# Editing an antibody Fv against a Paramecium HNH homing endonuclease

Target, an HNH homing endonuclease from Paramecium (possibly a single domain): MSENNINSNHNNITHQHHQNQRRSPSPYNPRRFDKLAREECWNNAQIMEGRNPDRWRLDAVGNPVCKALNACRGPLCYQFDHIVPYSKGGESISKNCQLLQSFVNIYKSNKENISKDELKQVSPQLNFTSEVFDAIEYAIYG

Starting Fv, numbered sequentially along each chain: VH: QVQLQESGPGLVAPSQSLSITCTVSGFSLTDYSVNWVRQPPGKGLEWLGMIYDEGSEDYNSALKSRLSISKDNSKSQVFLKMNSLHTDDTARYYCARADRLISDYWGQGTTLTVSS VL: DIVLTQSPASLSASVGETVTITCRASGNVIKLLAWYQQKQGKSPQLLVYYASNLADGVPSRFSGSGSGTQYSLKINSLQPEDFGSYYCQHFFLAPHTFGGGTKLEIK

Here is the predicted structure of the unmutated complex.
Amino acid sequence: MSENNINSNHNNITHQHHQNQRRSPSPYNPRRFDKLAREECWNNAQIMEGRNPDRWRLDAVGNPVCKALNACRGPLCYQFDHIVPYSKGGESISKNCQLLQSFVNIYKSNKENISKDELKQVSPQLNFTSEVFDAIEYAIYG
Amino acid sequence: QVQLQESGPGLVAPSQSLSITCTVSGFSLTDYSVNWVRQPPGKGLEWLGMIYDEGSEDYNSALKSRLSISKDNSKSQVFLKMNSLHTDDTARYYCARADRLISDYWGQGTTLTVSS
Amino acid sequence: DIVLTQSPASLSASVGETVTITCRASGNVIKLLAWYQQKQGKSPQLLVYYASNLADGVPSRFSGSGSGTQYSLKINSLQPEDFGSYYCQHFFLAPHTFGGGTKLEIK
């Protein structure tokens, strides 16, 4: 049984067990992907060869992203992005979800009818060595 | 015992080139990266660049056009070369072992004076 | 380039006091930050890595903390051997810049 498949932002383990300690319930927002959809979206993204797939994935255009860096600003940060935009009738379900690196996501939201090839063109060209990824992983996950 | 030892020319005239050698022992250059750092007299530390264990390099943006870092894994040596020297390049030059980017062991440094 | 701003640039304190030195980054360095001590005439020595981990042999009176753009080095119960200069360095995106340094003088 693999405990490394935890989809949450790393964690807390034992559990004071009880039921999940949720903060006050957020109002329903149909624009948001729910927890299950986000977990499936992550699990459907391309695996980054040689890296733990519960911590690292490639986004929809091939950029490396780190699971703990959701919704931040930086070259390894990512968003859960609607493949068909919500404003154009896209639903917030896993079938309509992709990972997209945060700068690329901002660029896409500023454009109408942008192609995947153009998104690749504006991606940060990070040439991190394995040592850099190891350092980042250690700093984030311990 | 991890050790790093810098050796260089000591005194160089302006417009000439610098070559400093970092000789390491107690670890393999195929397992660890090496940083180069300098410190002008009475001033702070300045990162110059590094060579990764797999052989790629990163450089200080302001100095990149004048710097070259290379290594010979079999001789346990890392080389820093800098062209077109100015008197502002007068400093103590250090090499340091990087363990997942952390400079955990430092050489004692070697002083370069650029003077006519 | 990410710039690290250390403060204060210098400070005087007595043996036994507690001091805090700060390092502010111009961009998020995601805890890829280290603290070094440099005594007069010596090479720098690693104190803290990845923001909060003490290097081997460093006394427990030293501690690092912070995340994002704000980091601190705290020295409890200053000892005479703690005077010297302190530098932060990040290593998230090249160049791996240092802060400007903090000179700690013992009164």
């Amino acid at each position: 049984m693999s405990e490394n498949n935890i989809n949450s932002n790393h964690n807390n383990i034992t559990h004071q067990h009880h039921q999940n300690q949720r903060r006050s319930p957020s109002p329903y927002n149909p624009r948001r992907f729910d927890k299950l959809a986000r977990e499936e979206c992550w699990n459907n993204a391309q695996i980054m060869e040689g890296r733990n797939p519960d911590r690292w994935r490639l986004d929809a255009v091939g950029n490396p992203v780190c699971k703990a860096l959701n919704a931040c600003r930086g070259p390894l940060c990512y968003q859960f992005d609607h493949i068909v935009p919500y404003s154009k009738g896209g639903e917030s379900i896993s079938k309509n979800c992709q990972l997209l690196q945060s700068f690329v996501n901002i660029y896409k939201s500023n454009k109408e009818n942008i192609s995947k090839d153009e998104l690749k063109q504006v991606s940060p060209q990070l040439n991190f060595t394995s040592e850099v990824f190891d350092a980042i992983e250690y700093a984030i996950y311990g | 015992q991890v050790q790093l030892q810098e050796s260089g020319p000591g005194l160089v005239a302006p417009s000439q080139s610098l070559s400093i050698t970092c000789t390491v022992s107690g670890f393999s250059l195929t397992d660890y990266s090496v940083n180069w750092v300098r410190q002008p007299p009475g001033k702070g530390l300045e990162w110059l660049g590094m060579i990764y264990d797999e052989g790629s390099e990163d450089y200080n943006s302001a100095l990149k056009s004048r710097l070259s870092i290379s290594k010979d894994n079999s001789k346990s040596q890392v080389f820093l070369k800098m062209n077109s020297l100015h008197t502002d390049d007068t400093a103590r030059y250090y090499c340091a072992r990087a363990d997942r980017l952390i400079s955990d062991y430092w050489g004692q440094g070697t002083t370069l004076t650029v003077s006519s | 380039d990410i710039v690290l701003t250390q403060s204060p640039a210098s400070l005087s304190a007595s043996v036994g006091e507690t001091v805090t030195i700060t390092c502010r980054a111009s961009g998020n360095v995601i805890k890829l930050l280290a603290w070094y001590q440099q005594k007069q005439g010596k090479s720098p020595q690693l104190l803290v890595y990845y923001a909060s981990n003490l290097a081997d042999g460093v006394p427990s009176r030293f501690s690092g903390s912070g995340s994002g753009t704000q980091y601190s080095l705290k020295i409890n119960s200053l000892q005479p051997e703690d005077f010297g200069s302190y530098y932060c360095q990040h290593f998230f995106l090249a160049p791996h810049t240092f802060g400007g340094g903090t000179k700690l003088e013992i009164k």

Nothing here was tested at the bench: all structures and effects on binding are a model's predictions.

## Heavy Asp31 to Ser

The first mutant changed heavy Asp31 to Ser, in CDR-H1, and ranked higher than the starting design. The model had been unable to place the starting Fv on the target with confidence, and the new serine made no consistent contact, so the contacts did not explain the gain. Removing a negative charge may have helped, since the target carries acidic residues of its own. This mutant became the parent sequence.

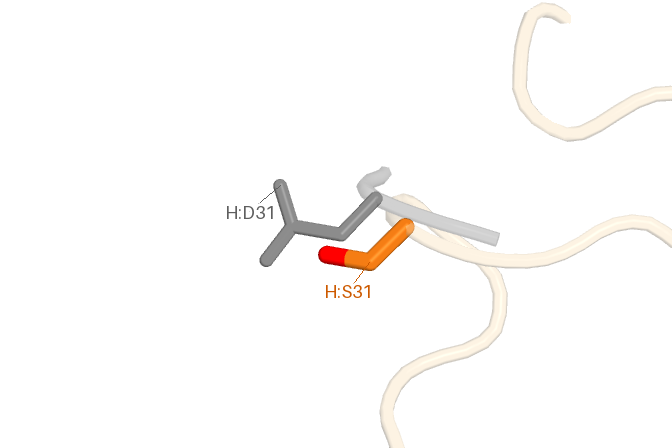
Heavy Asp31 to Ser, with no target residue near enough to draw; close-ups show the old side chain in gray, the new one in orange and target residues in blue. These views use one predicted model apiece and draw its polar contacts as dashes; the text goes by what most predictions agree on, which may be fewer bonds.

## Heavy Asp53 to Arg

With heavy Asp53 to Arg, in CDR-H2, predicted affinity rose. The aspartate had sat close to the target's Glu131, pairing one negative charge with another. Arginine instead lay against Glu131 and formed a salt bridge with the target's Asp134. Turning a likely repulsion into an attraction probably outweighed the loss of a contact elsewhere, between light Ile30 and the target's Leu69. The edit was kept.

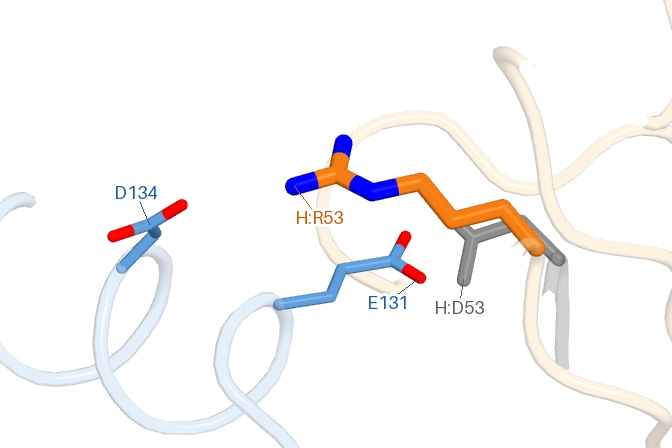
Heavy Asp53 to Arg, with target Glu131 and Asp134.

## Heavy Arg100 to Val

The calculation strongly disfavored heavy Arg100 to Val, in CDR-H3. Arginine had made a backbone hydrogen bond to the target's Glu131 and rested against its Ala135, whereas the mutant could not be placed reliably. Valine is short and branches right beside the backbone, so it may have fallen short of Ala135 or disturbed the loop shape behind that hydrogen bond. The parent sequence was unchanged.

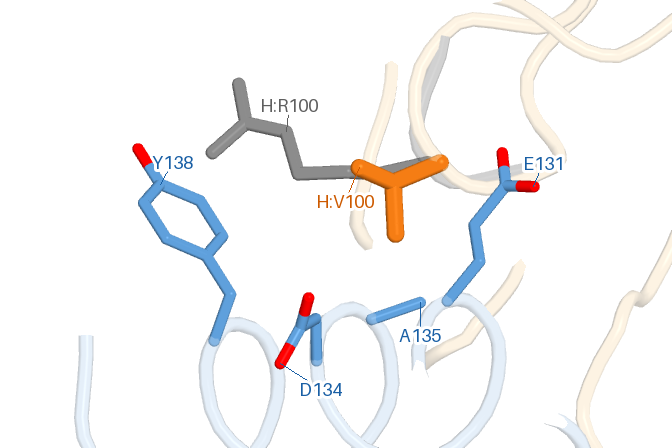
Heavy Arg100 to Val, laid onto the parent's pose, with target Glu131, Asp134, Ala135 and Tyr138.

## Light Ile30 to Tyr

Changing light Ile30 to Tyr, in CDR-L1, made the modelled interaction weaker. Isoleucine had touched Ile136 on a target helix, while tyrosine leaned against the target's loop residues Leu69 and Pro75 instead. The new contacts apparently did not repay the loss of a close fit between two aliphatic side chains, and Ile30 stayed.

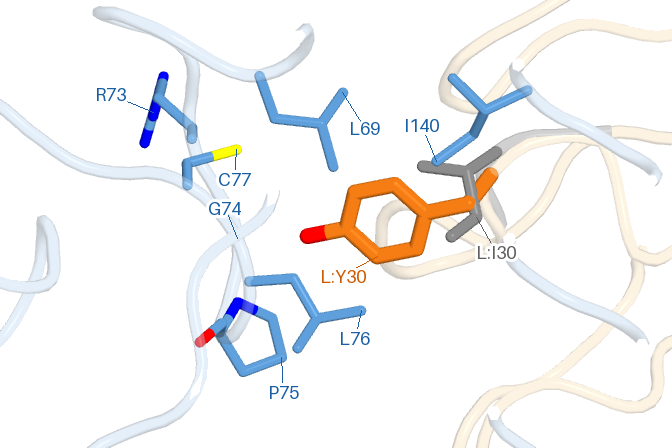
Light Ile30 to Tyr, with target residues including Leu69, Pro75, Leu76 and Ile140.

## Heavy Ser33 to Asn

Predicted affinity fell sharply with heavy Ser33 to Asn, in CDR-H1. The serine had formed a hydrogen bond with the target's Glu131, and with asparagine the model found no dependable binding arrangement. An amide can also donate a hydrogen bond, but it is bulkier and holds its donor farther from the backbone, which may not have suited this spot. The edit was dropped.

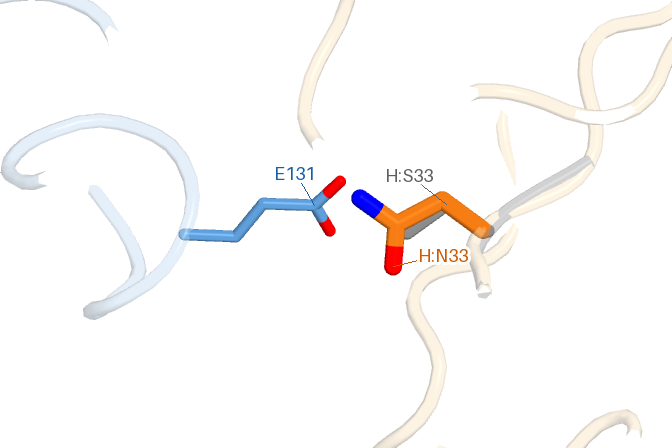
Heavy Ser33 to Asn, laid onto the parent's pose, with target Glu131.

## Heavy Ser56 to Thr

Heavy Ser56 to Thr, in CDR-H2, left the ranking about level. Both residues only grazed the target's Thr129, suggesting an edge position where an extra methyl group had little to do. Nearby, heavy Glu54 came close to the similarly charged Glu131 of the target, without an evident net cost. The parent sequence kept its serine.

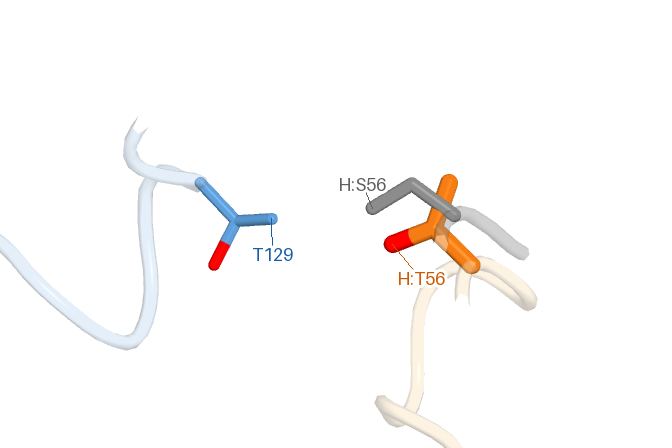
Heavy Ser56 to Thr, with target Thr129.

## Heavy Tyr52 to Trp

The mutant carrying heavy Tyr52 to Trp, in CDR-H2, ranked far lower. Tyrosine had nestled against the target's Thr129 and Val132, but with tryptophan the position of the Fv became uncertain. Although both residues are aromatic, the wider double ring may have been too large for a surface that fitted a single one. Tyr52 was retained.

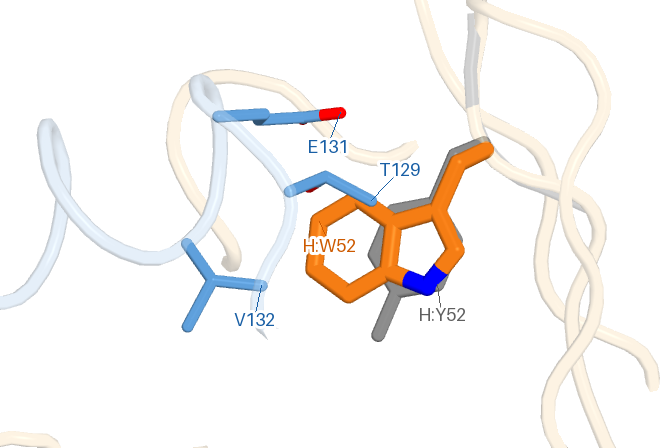
Heavy Tyr52 to Trp, laid onto the parent's pose, with target Thr129, Glu131 and Val132.

## Heavy Ser33 to His

Heavy Ser33 to His was heavily disfavored by the calculation. In place of a complex with serine hydrogen-bonded to the target's Glu131, the model gave no trustworthy structure. Histidine, like asparagine, offers a donor on a larger side chain, so the result again pointed to limited room. It was not carried forward.

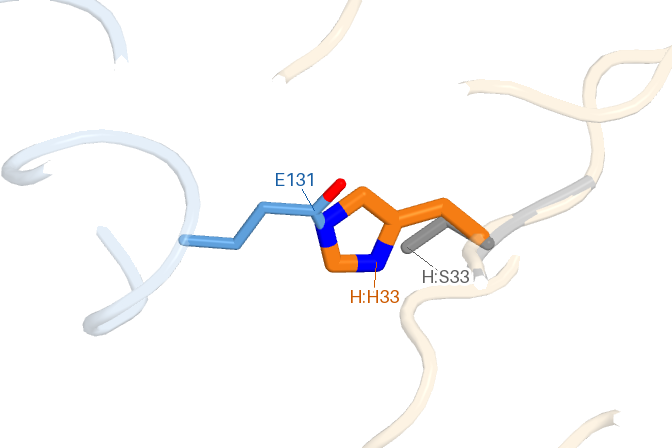
Heavy Ser33 to His, laid onto the parent's pose, with target Glu131.

## Heavy Arg100 to Leu

The modelled interaction got stronger with heavy Arg100 to Leu. Leucine preserved both the backbone hydrogen bond to the target's Glu131 and the contact with Ala135, so the positive charge was evidently dispensable. A nonpolar side chain may have covered the alanine without the cost of partly burying a charge.

Greasiness alone could not explain this, given the result with valine. Arginine and leucine both reach farther than valine and are unbranched at the first side-chain carbon, which may be what the position required. This mutant became the parent sequence.

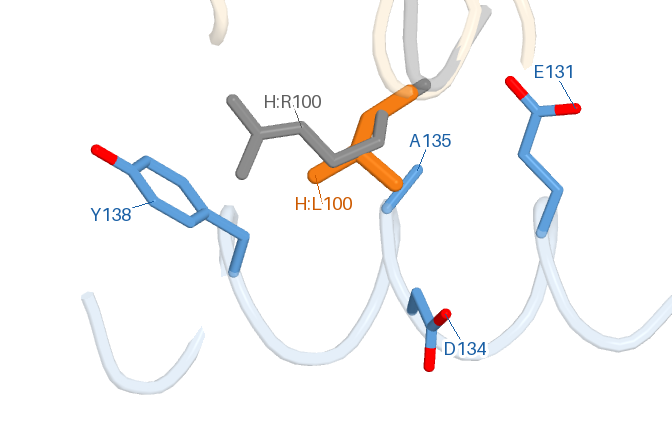
Heavy Arg100 to Leu, with target Glu131, Asp134, Ala135 and Tyr138.

## Heavy Ser33 to Arg

Heavy Ser33 to Arg sent predicted affinity steeply down. Serine's hydrogen bond partner, the target's Glu131, might seem a natural match for arginine, yet no credible complex emerged. Together with asparagine and histidine, this suggested that size mattered more here than complementary charge. Serine remained in place.

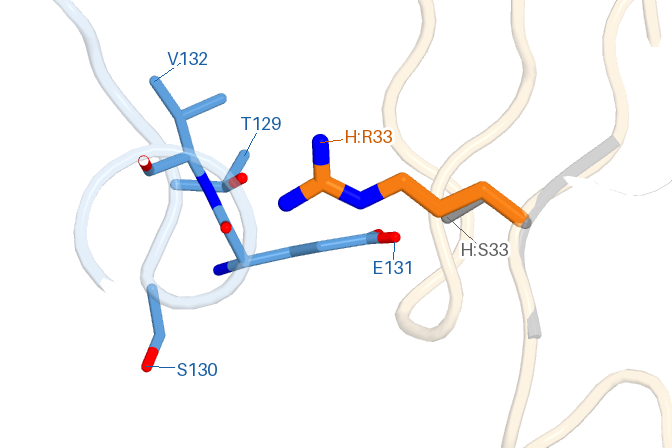
Heavy Ser33 to Arg, laid onto the parent's pose, with target Thr129, Ser130, Glu131 and Val132.

## Light Tyr49 to Leu

Light Tyr49 to Leu, a framework edit, ranked far below the parent sequence. The tyrosine had only brushed the target's Tyr138, yet without it the model could not settle on a placement. So light a contact did not account for so large an effect; the ring may instead have supported the neighboring loops. The edit was discarded.

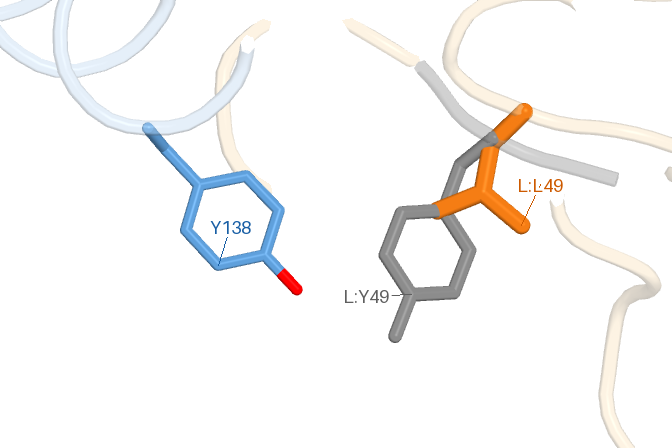
Light Tyr49 to Leu, with target Tyr138.

## Light Leu32 to Asn

After light Leu32 to Asn, in CDR-L1, the modelled interaction became much weaker. Leucine had covered Ala135, Ile136 and Ala139, a nonpolar patch on the target helix, and the mutant had no well-defined binding position. Asparagine is close to leucine in shape, but its amide would have to shed water against side chains that offer no hydrogen bonds in return. That probably explained the drop, and Leu32 was kept.

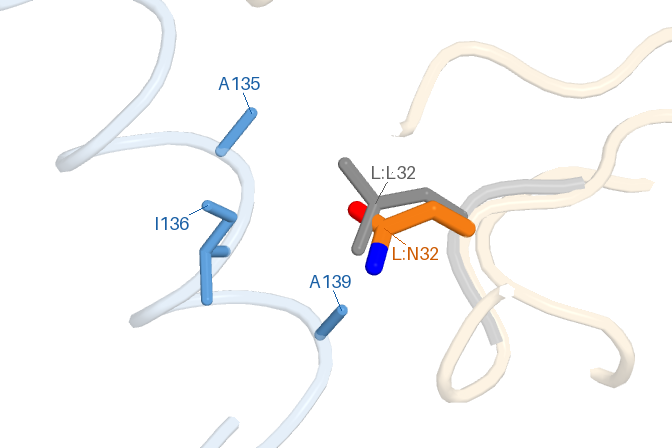
Light Leu32 to Asn, laid onto the parent's pose, with target Ala135, Ile136 and Ala139.

## Heavy Glu54 to Tyr

Predicted affinity was much lower with heavy Glu54 to Tyr, in CDR-H2. Glutamate had rested against the target's Thr129, while tyrosine found no lasting contact. Neighboring heavy Arg53 also stopped lying against the target's Glu131, suggesting that the bulky ring had unsettled the loop. Any benefit from removing a negative charge was apparently outweighed, and the parent sequence stood.

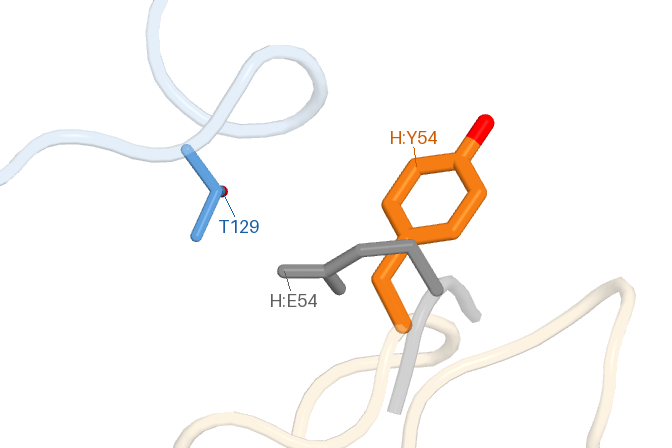
Heavy Glu54 to Tyr, with target Thr129.

## Light Phe91 to Ile

The calculation favored light Phe91 to Ile, in CDR-L3. Neither residue touched the target consistently. Elsewhere, heavy Glu54 lost its contact with the target's Thr129 and came near the negative charge of Glu131, so the contacts offered no explanation for the gain. The smaller side chain may have acted indirectly, by changing how the binding loops fitted together. The edit was carried forward.

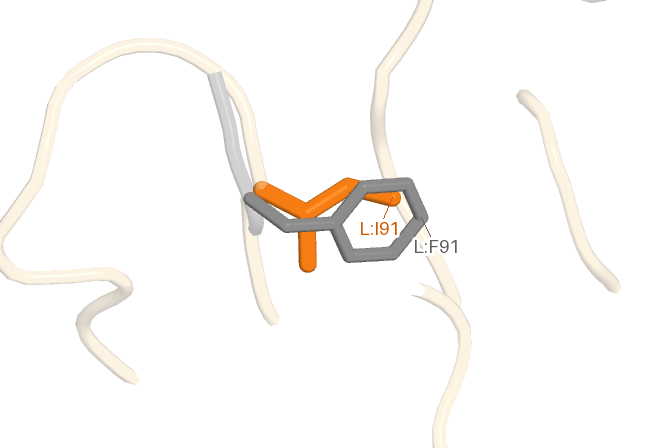
Light Phe91 to Ile, with no target residue near enough to draw.

## The resulting design

The best design combined heavy Asp31 to Ser, Asp53 to Arg and Arg100 to Leu with light Phe91 to Ile. It ranked far above the start, although the model was only moderately confident of its interface.

Final sequence: VH: QVQLQESGPGLVAPSQSLSITCTVSGFSLTSYSVNWVRQPPGKGLEWLGMIYREGSEDYNSALKSRLSISKDNSKSQVFLKMNSLHTDDTARYYCARADLLISDYWGQGTTLTVSS VL: DIVLTQSPASLSASVGETVTITCRASGNVIKLLAWYQQKQGKSPQLLVYYASNLADGVPSRFSGSGSGTQYSLKINSLQPEDFGSYYCQHIFLAPHTFGGGTKLEIK

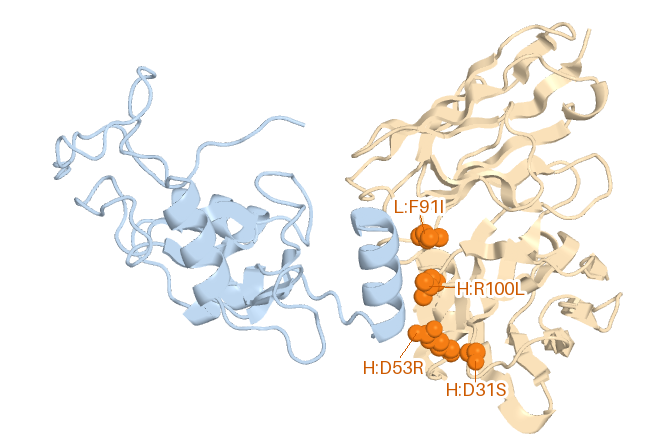
The whole final complex, with the target in pale blue, the binder in pale orange and side chains that differ from the start as orange spheres.

## What this target wants from a binder

The predictions favored a binder that met the acidic and nonpolar parts of one target helix with different chemistry. At the acidic part, heavy Ser33 supplied a small hydrogen bond donor for Glu131, while heavy Arg53 contacted Glu131 and supplied a positive charge for Asp134.

The rest of the helix was best met by nonpolar surfaces of fitting size: heavy Tyr52 against Val132 and adjacent Thr129, heavy Leu100 against Ala135, light Ile30 against Ile136 and nearby Leu69, and light Leu32 across Ala135, Ile136 and Ala139. Other contacts came from positions that were never edited. Heavy Leu101 met Val132 and Ala135, and light Tyr50 met Tyr138 and Ala139. Light Phe92 and Leu93 engaged the target loops around Pro75 and Phe128, and light Asn28 hydrogen-bonded to the backbone of Arg73.

The predictions argued against aspartate at heavy 53, enlarging heavy Ser33, valine at heavy 100, a polar amide at light 32, and bulkier aromatics at heavy 52, heavy 54 or light 30. They also favored keeping light Tyr49 and choosing heavy Ser31 and light Ile91, all of which mattered despite little or no direct contact with the target.